Designing a minibinder against DevR

The target is the transcriptional regulatory protein DevR (DosR) from Atribacteria.

Target sequence: MVSTTNKTIKVFLVDDNRFFLEGLAYIIATNQQLQVVGTANNGKEALKKIGEANPNVVVTDLVLPDINGIRLAKEILNKKNDVRVIVLSIYKDPEFIKAAKKVGVFAYLYKDESVDQLNRTIIEAYRSLSIQPTKKV

Starting binder sequence: NKILREFKDKKSGMLWVFKKFFGIKPLEEELREVFDKAEEKIEEIADDDDDDDDEEIKEIIEKYSDEMLKIIDRPSSDDNPEAKAFLKRALQ

Computed backbone of the complex, before any changes:
């Protein structure tokens, strides 16, 4: 698989912990294929900013102060067909994974997993947009 | 208490970044212990809804931040200076 080095993958990050969010944005920005195009600390802010930033991939925490990240993913995916959502969480309960799958979340990842796995999953999510465009089933 | 909640977020975020960039388990545990001590002392005085405690809490945070800085700044041949700069900025 050949990837470009021109920051072609637009990533939006959502987490209510501003220290974690800033650290995550920094880590993702070190990858030459990825560009952080925005961040938000809650679901309402995320929905507003995502409409303007037009990201390819949204990475969201499960727990947010106003809505949960699975509900946020549902709202994003209902409004946009050219985006993928990844949940990144400390919670490993199978019920959350099942709920995320039902909504159409691309992947459910854990915060204690490697940066390499996160980066690979973001790239895979982006590539899935080319393989399976909306209304193609 | 709002300052305590902010400190807990700082603890989890900074420990996560430290782990991802350095992965030096004895130093990660040492940093966690300093955060734990500070959190415990803050919780002892933040029982009240009294805002007078906020300055005392900030003094505790400042004291333990100096100790955290020493751990973050410790020499290593595999240092990531950008991650160190981020962590130092987060302490302020």

All structures and binding changes described here are computational predictions, and none has been checked by experiment.

What do K10A, K37E, P75I and A90G do to the starting binder? Its Lys10 (helix 1) and Ala90 (helix 4) both rest on the target's Phe19, while its Lys37 (helix 2) and Pro75 (a loop) make no lasting contact.

Result: Predicted affinity rises sharply, and this variant becomes the incumbent. Ala10 stays on the target's Phe19, Gly90 only grazes it, and the binder repositions. Its Arg5 gains a salt bridge to the target's Asp16 and its Lys8 reaches the target's Ile90, while its Glu6 loses a salt bridge to the target's Arg18. Smaller side chains may allow a better seating, but no single mutation can be credited.

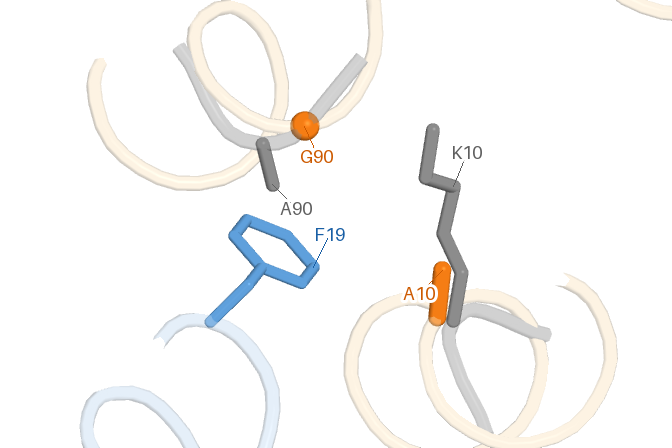
K10A and A90G near the target's Phe19, with the old binder overlaid on the new pose, old side chains in gray, new ones in orange and target residues in blue. Each close-up shows one of several predicted models, with close polar atoms joined by dashes; the text goes by what most predictions agree on, which may be fewer bonds.

How do K8N, D9S, E82D and A83R fare? The binder's Lys8 lies against the target's Ile90. Its Asp9 touches the target's Asn17 and pairs with Lys111, close to the target's acidic Asp15 and Asp61. Its Glu82 brushes the target's Tyr26, and its Ala83 sits against that ring.

Result: The calculation disfavors the variant. Asn8 makes no stable contact, Ser9 forms a backbone hydrogen bond with the target's Asn17, and Asp82 and Arg83 keep their predecessors' contacts. The pose moves and the binder's Arg5 loses its salt bridge, which may contribute.

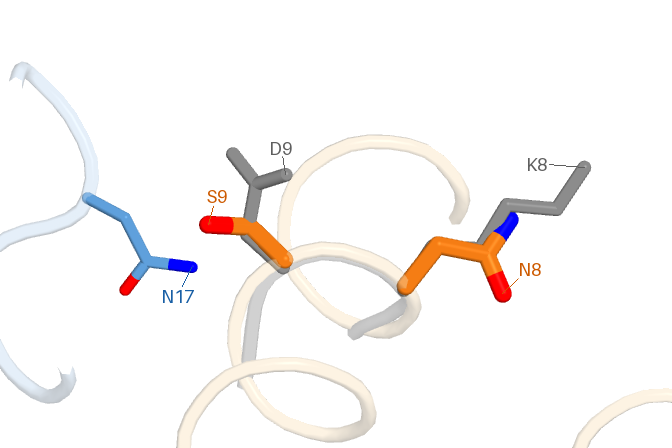
D9S and K8N with the target's Asn17, the old binder overlaid on the new pose.

What about S12D, V17T, F86I and R89M? The binder's Ser12 touches the target's Phe20 and hydrogen-bonds to its Lys111 backbone. The binder's Val17 covers the target's Gly23 and Ile27, its Phe86 lies across the target's Phe19, Glu22 and Gly23, and its Arg89 pairs with that glutamate.

Result: The set is predicted to be strongly deleterious, and no reliable binding arrangement emerges. Adding polar groups against a greasy surface while removing a ring and a salt bridge could all be costly.

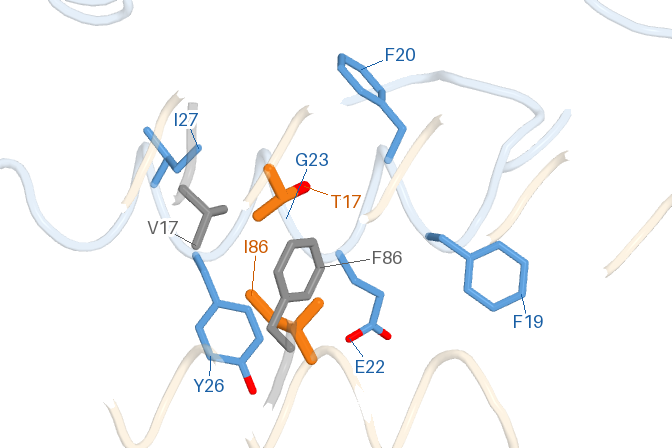
V17T and F86I with the target's Phe19, Phe20, Glu22, Gly23, Tyr26 and Ile27.

What happens with E6D, A10E, E82Q and F86Y? The binder's Glu6 and Glu82 skim the target's Asn17 and Tyr26, respectively, while its Ala10 and Phe86 both press on the target's Phe19.

Result: Predicted affinity falls steeply, and the binder's placement becomes uncertain. A charge at binder position 10, against an aromatic ring, is one suspect, though it is not tested alone.

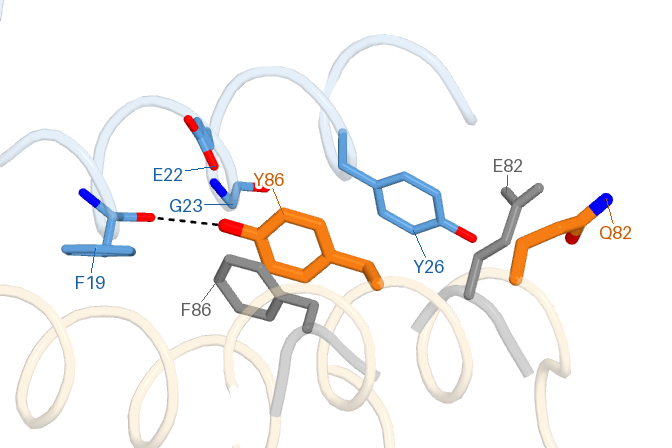
F86Y and E82Q with the target's Phe19, Glu22, Gly23 and Tyr26.

What does E82R do by itself? The binder's Glu82, on helix 4, makes only glancing contact with the target's Tyr26.

Result: It is heavily disfavored by the calculation. Arg82 hydrogen-bonds to that tyrosine, but the binder shifts, separating its Arg5 from the target's Asp16 and its Lys8 from the target's Ile90. In this background, the new bond seems to come at the expense of the fit along helix 1.

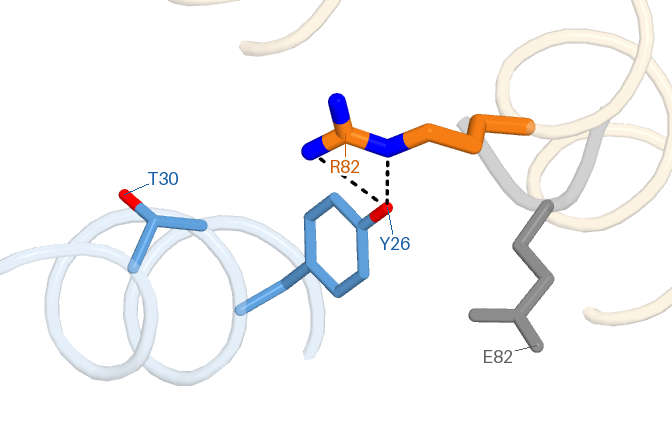
E82R with the target's Tyr26 and Thr30.

And D9S by itself? The binder's Asp9 forms a salt bridge with the target's Lys111 and touches Asn17, with the target's Asp15 and Asp61 nearby.

Result: The mutation is predicted to be beneficial and joins the incumbent. Ser9 still touches the target's Asn17 and now hydrogen-bonds to its Lys111. A neutral hydroxyl probably keeps a useful partner while escaping repulsion from the two aspartates. The earlier variant containing D9S gave no sign of this benefit.

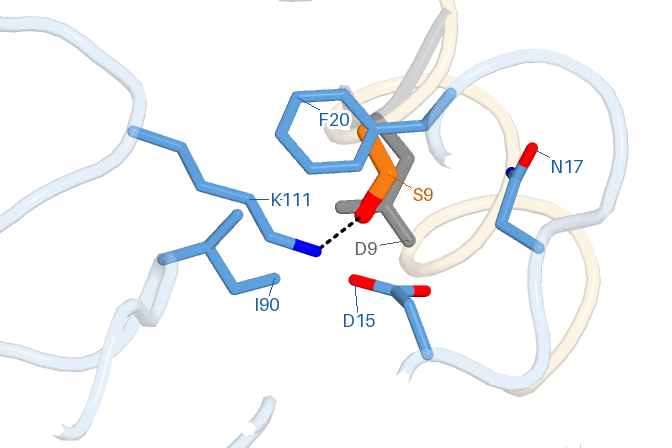
D9S with the target's Asp15, Asn17, Phe20, Ile90 and Lys111.

What is the effect of G13I? The binder's Gly13, in helix 1, makes scant contact with the target's Phe19 and Phe20.

Result: Predicted affinity rises, and the incumbent takes on Ile13. The new side chain nestles against the target's Phe19, Phe20, Gly23 and Leu24. Filling this hydrophobic space apparently outweighs a few contacts lost by binder residues 6, 9 and 10.

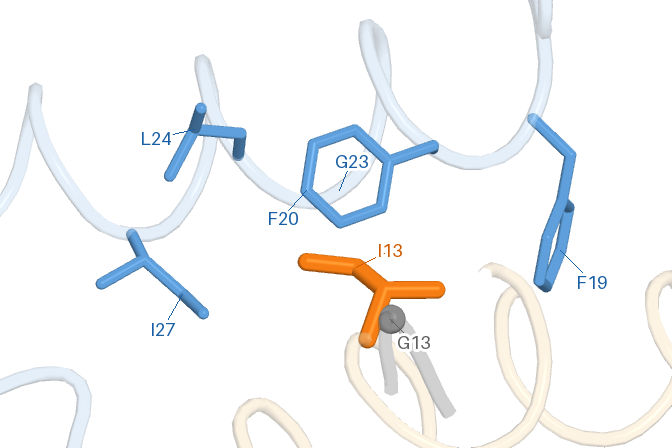
G13I with the target's Phe19, Phe20, Gly23, Leu24 and Ile27.

How does helix 1 respond to R5I, E6R, K8R and F21P? The binder's Arg5 pairs with the target's Asp16 and lies along Val63, Ile90 and Tyr91. Its Glu6 grazes the target's Asn17, its Lys8 meets the target's Ile90, and its Phe21 rests on the target's Tyr26 and Thr30.

Result: The calculation strongly disfavors the combination. Ile5 retains only the target's Ile90, Arg6 remains peripheral, Arg8 finds no steady partner, and Pro21 hardly reaches the target's Tyr26. The binder's Ser9 also loses its hydrogen bond. Both ends of the helix appear to loosen, and proline may distort it too.

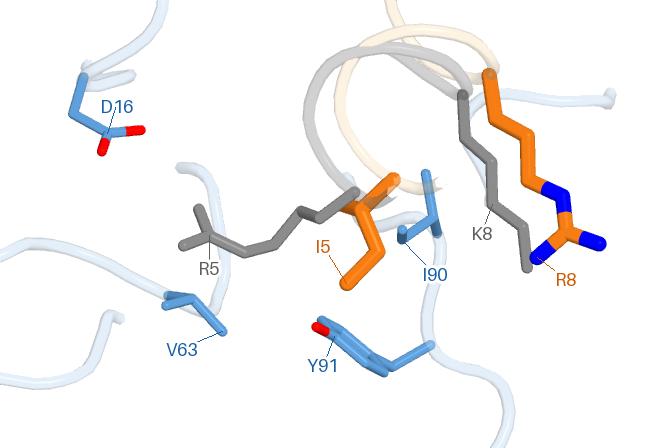
R5I and K8R with the target's Asp16, Val63, Ile90 and Tyr91.

What comes of I13M, M14I, L15E and G90A? The binder's Ile13 fills the hydrophobic space beside the target's Phe19. Its Met14 leans on that ring, its Gly90 just brushes it, and its Leu15 has no steady target contact.

Result: Predicted affinity drops a long way. Yet Met13 keeps the isoleucine's contacts and adds the target's Ile27, Ile14 and Ala90 both touch the target's Phe19, and Glu15 stays uninvolved. These contacts do not explain the loss.

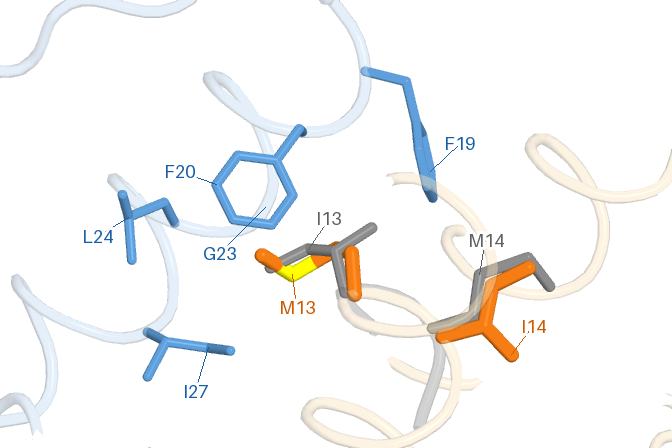
I13M and M14I with the target's Phe19, Phe20, Gly23, Leu24 and Ile27.

What do S9M, W16I, K20Y and E82Q bring? The binder's Ser9 hydrogen-bonds to the target's Lys111. Its Trp16 is surrounded by the target's Phe20, Leu24, Leu88, Lys111 and residues 113 to 115, and bonds to the target's Glu113 backbone. Its Lys20 touches the target's Thr30, and its Glu82 skims the target's Tyr26.

Result: Together they are predicted to be highly deleterious. Met9 trades the hydrogen bond for packing on the target's Phe20, Ile90 and Lys111, and Ile16 reaches only the target's Ile27. Tyr20 and Gln82 keep the old contacts. The binder's Arg5 salt bridge and Lys8 contact disappear, perhaps because the bulkier residue 9 displaces that end of the helix.

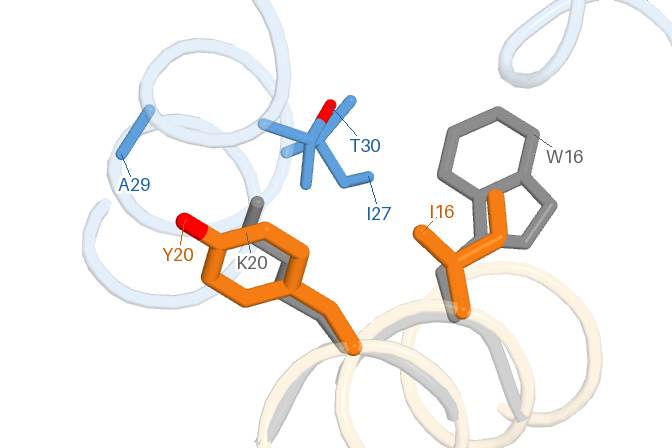
W16I and K20Y with the target's Ile27, Ala29 and Thr30, the old binder overlaid on the new pose.

Does R89K make a difference? The binder's Arg89, on helix 4, forms a salt bridge with the target's Glu22.

Result: The swap is predicted to be neutral, so the incumbent stands. Lys89 makes the same salt bridge, suggesting that either positive side chain serves.

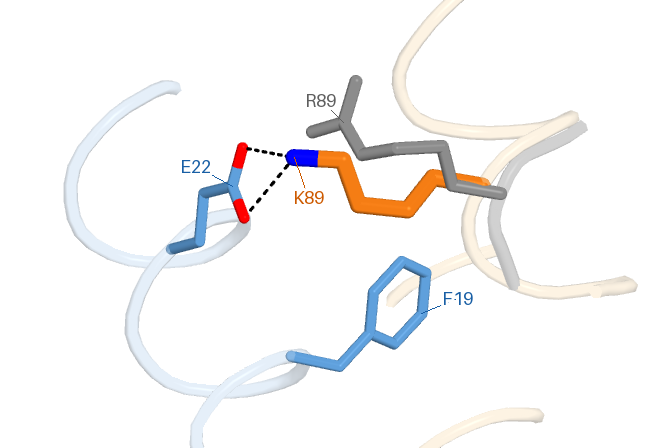
R89K with the target's Phe19 and Glu22.

What about F86Y alone? The binder's Phe86 spreads over the target's Phe19, Glu22 and Gly23.

Result: Predicted affinity is essentially unchanged, and Phe86 stays. Tyr86 preserves the packing and adds hydrogen bonds to the target's backbone at Phe19 and Gly23. Those bonds may only repay the cost of taking a hydroxyl out of water.

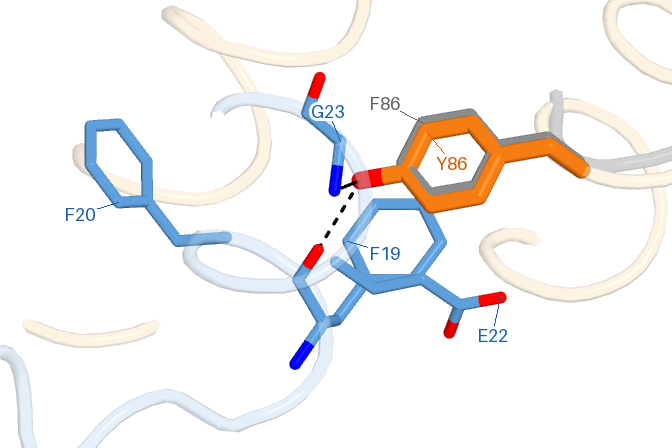
F86Y with the target's Phe19, Phe20, Glu22 and Gly23.

What does V17I change? In the incumbent, the binder's Val17 sits against the target's Ile27.

Result: The calculation has no real preference, and valine is retained. Ile17 also reaches the target's Gly23 and Tyr26, so there seems to be room for the extra carbon but little reward for it.

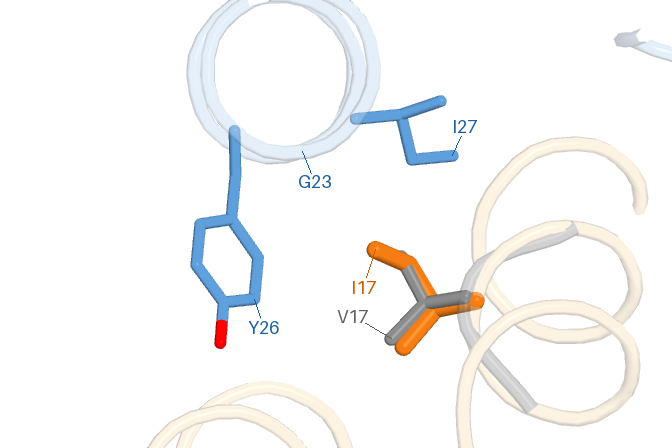
V17I with the target's Gly23, Tyr26 and Ile27.

How do E6D, W16A, V34L and E82R work out? The binder's Glu6 and Glu82 lightly touch the target's Asn17 and Tyr26, respectively. Its Trp16 packs extensively between the target's Phe20, Leu24 and Val115 and their neighbors, while its Val34, in helix 2, has no lasting target contact.

Result: The variant is favored by the calculation and becomes the incumbent. Asp6 hydrogen-bonds to the target's Asn17, Arg82 lies against the target's Tyr26, and Leu34 remains uninvolved. Ala16 merely grazes the target's Ile27 and Val115. The binder's Lys2 replaces Arg5 as the partner of the target's Asp16, and its Ser9 and Ala10 gain packing, although its Ser12 loses a hydrogen bond.

Removing the large ring may let helix 1 settle differently, but the mutations cannot be separated. Tryptophan is evidently dispensable here, and since E82R alone was unfavorable in an earlier incumbent, its effect may depend on the surrounding sequence.

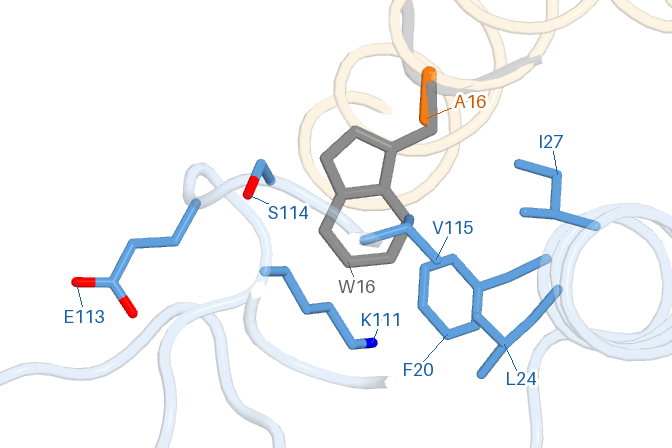
W16A with the target's Phe20, Leu24, Ile27, Lys111, Glu113, Ser114 and Val115.

What follows from R5I, I13M, F21Y and G90L? The binder's Arg5 lies along the target's Val63, Ile90 and Tyr91, and its Ile13 fills the space by the target's Phe20. Its Phe21 meets the target's Tyr26 and Thr30, and its Gly90 brushes the target's Phe19.

Result: Predicted affinity falls sharply, with no trustworthy pose to inspect. R5I and I13M each appeared in another unfavorable set, and leucine at binder position 90 could crowd the target's Phe19, but the cause is unresolved.

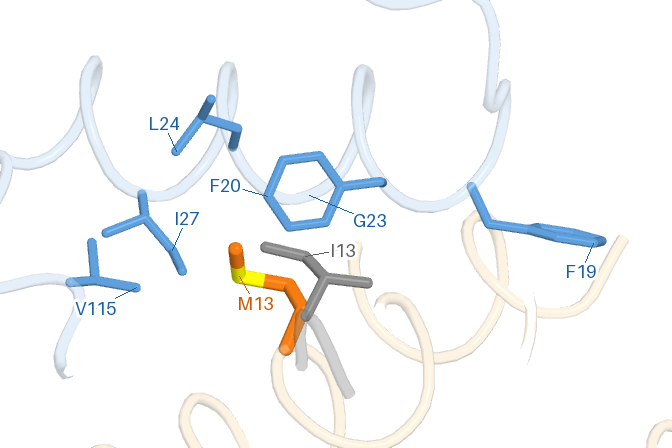
I13M with the target's Phe19, Phe20, Gly23, Leu24, Ile27 and Val115.

How do K2E, I13L, F86H and R89E compare with the incumbent? The binder's Lys2 and Arg89 pair with the target's Asp16 and Glu22, respectively. Its Ile13 and Phe86 both pack around the target's Phe19 and Gly23.

Result: The set is predicted to be severely deleterious. Leu13 and His86 maintain the packing, and the histidine adds hydrogen bonds to the target's backbone. However, Glu2 has no stable partner, Glu89 faces the like charge of the target's Glu22, and binder residues 6 and 83 lose hydrogen bonds. The charge reversals are the likeliest explanation.

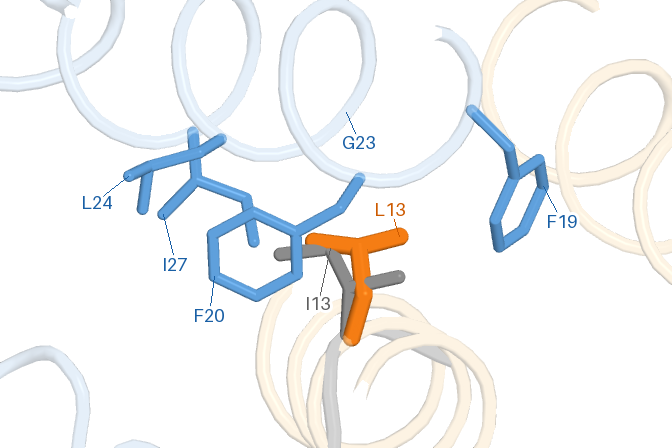
I13L with the target's Phe19, Phe20, Gly23, Leu24 and Ile27.

What happens with V17F, R82E, A83I and F86L? The binder's Val17 touches the target's Ile27. Its Arg82 and Ala83 rest on the target's Tyr26, with Ala83 also making a backbone hydrogen bond, and its Phe86 covers the target's Phe19, Glu22 and Gly23.

Result: The calculation disfavors this variant by a wide margin. Phe17 extends to the target's Gly23 and Tyr26, but Glu82 loses contact, Ile83 packs without the hydrogen bond, and Leu86 holds only the target's Phe19. A weaker fit along helix 4 plausibly accounts for the drop.

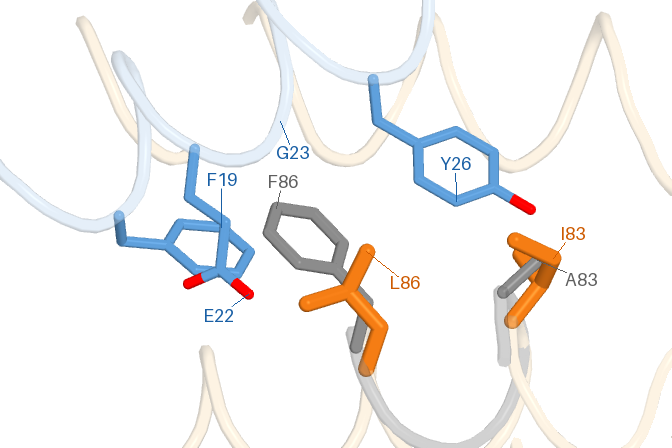
F86L and A83I with the target's Phe19, Glu22, Gly23 and Tyr26.

What do I13K, K20D, A83L and F86Y do? The binder's Ile13 sits against the target's Phe19, Phe20, Gly23 and Leu24. Its Lys20 touches the target's Thr30, its Ala83 packs and bonds with the target's Tyr26, and its Phe86 lies over the target's Gly23 and its neighbors.

Result: Predicted affinity plunges, and the calculation cannot place the binder with confidence. F86Y was neutral alone in an earlier incumbent, so suspicion falls on the others, especially a charged lysine in a hydrophobic site.

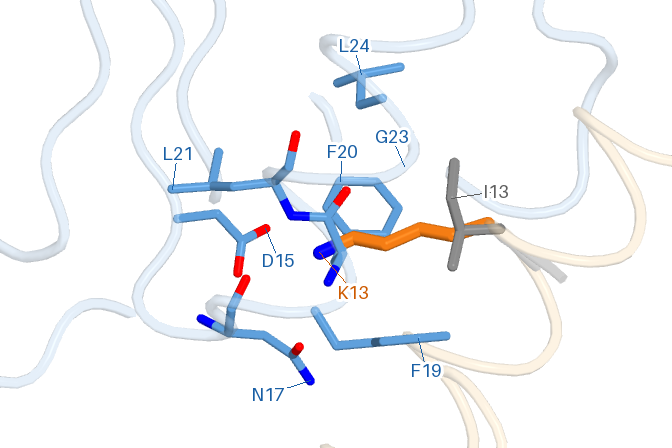
I13K with the target's Asp15, Asn17, Phe19, Phe20, Leu21, Gly23 and Leu24, the variant overlaid on the earlier design's pose.

The best design overall carries E6D, D9S, K10A, G13I, W16A, V34L, K37E, P75I, E82R and A90G. Its interface is modelled with confidence, and its predicted affinity is far above that of the starting binder.

Final binder sequence: NKILRDFKSAKSIMLAVFKKFFGIKPLEEELRELFDEAEEKIEEIADDDDDDDDEEIKEIIEKYSDEMLKIIDRISSDDNPRAKAFLKRGLQ

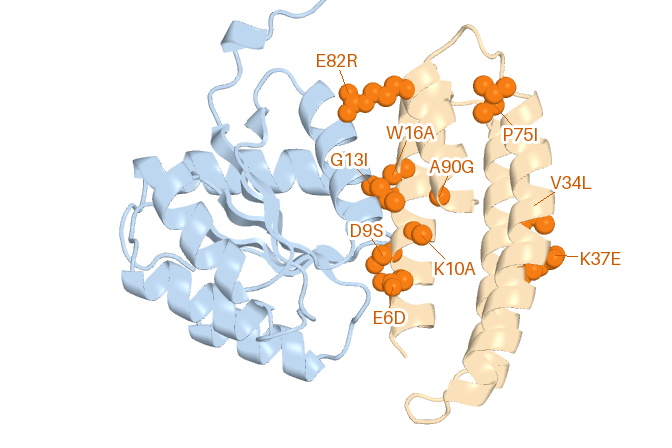
The final complex, with the target in pale blue, the binder in pale orange and side chains that differ from the start as orange spheres.

The predictions favor a binder that covers the target's hydrophobic helix face, from Phe19 to Thr30, using helices 1 and 4. Isoleucine at binder position 13 fills the center, supported by Ala10, Met14, Phe21 and valine or isoleucine at 17. On helix 4, phenylalanine or tyrosine suits position 86, while Arg82 and a small Ala83 meet the target's Tyr26, although that arginine is favored only in combination. The best design also has small residues at binder positions 16 and 90.

Around this core, the calculations favor a small, neutral hydrogen-bonding residue at binder position 9, and arginine or lysine at 89 opposite the target's Glu22. The binder's Lys2 pairs with the target's Asp16 and its Asp6 bonds to the target's Asn17, while the long side chains of its Arg5 and Lys8 lie on the target's Ile90.

The clearest thing to avoid is an acid at binder position 9, beside the target's aspartates. Evidence from combined mutations also argues against acids at binder positions 2 and 89, charges at 10 or 13, proline at 21, and losing the ring at 86. Extra contacts alone do not guarantee better predicted binding, so each mutation is best judged by how the whole binder sits afterward.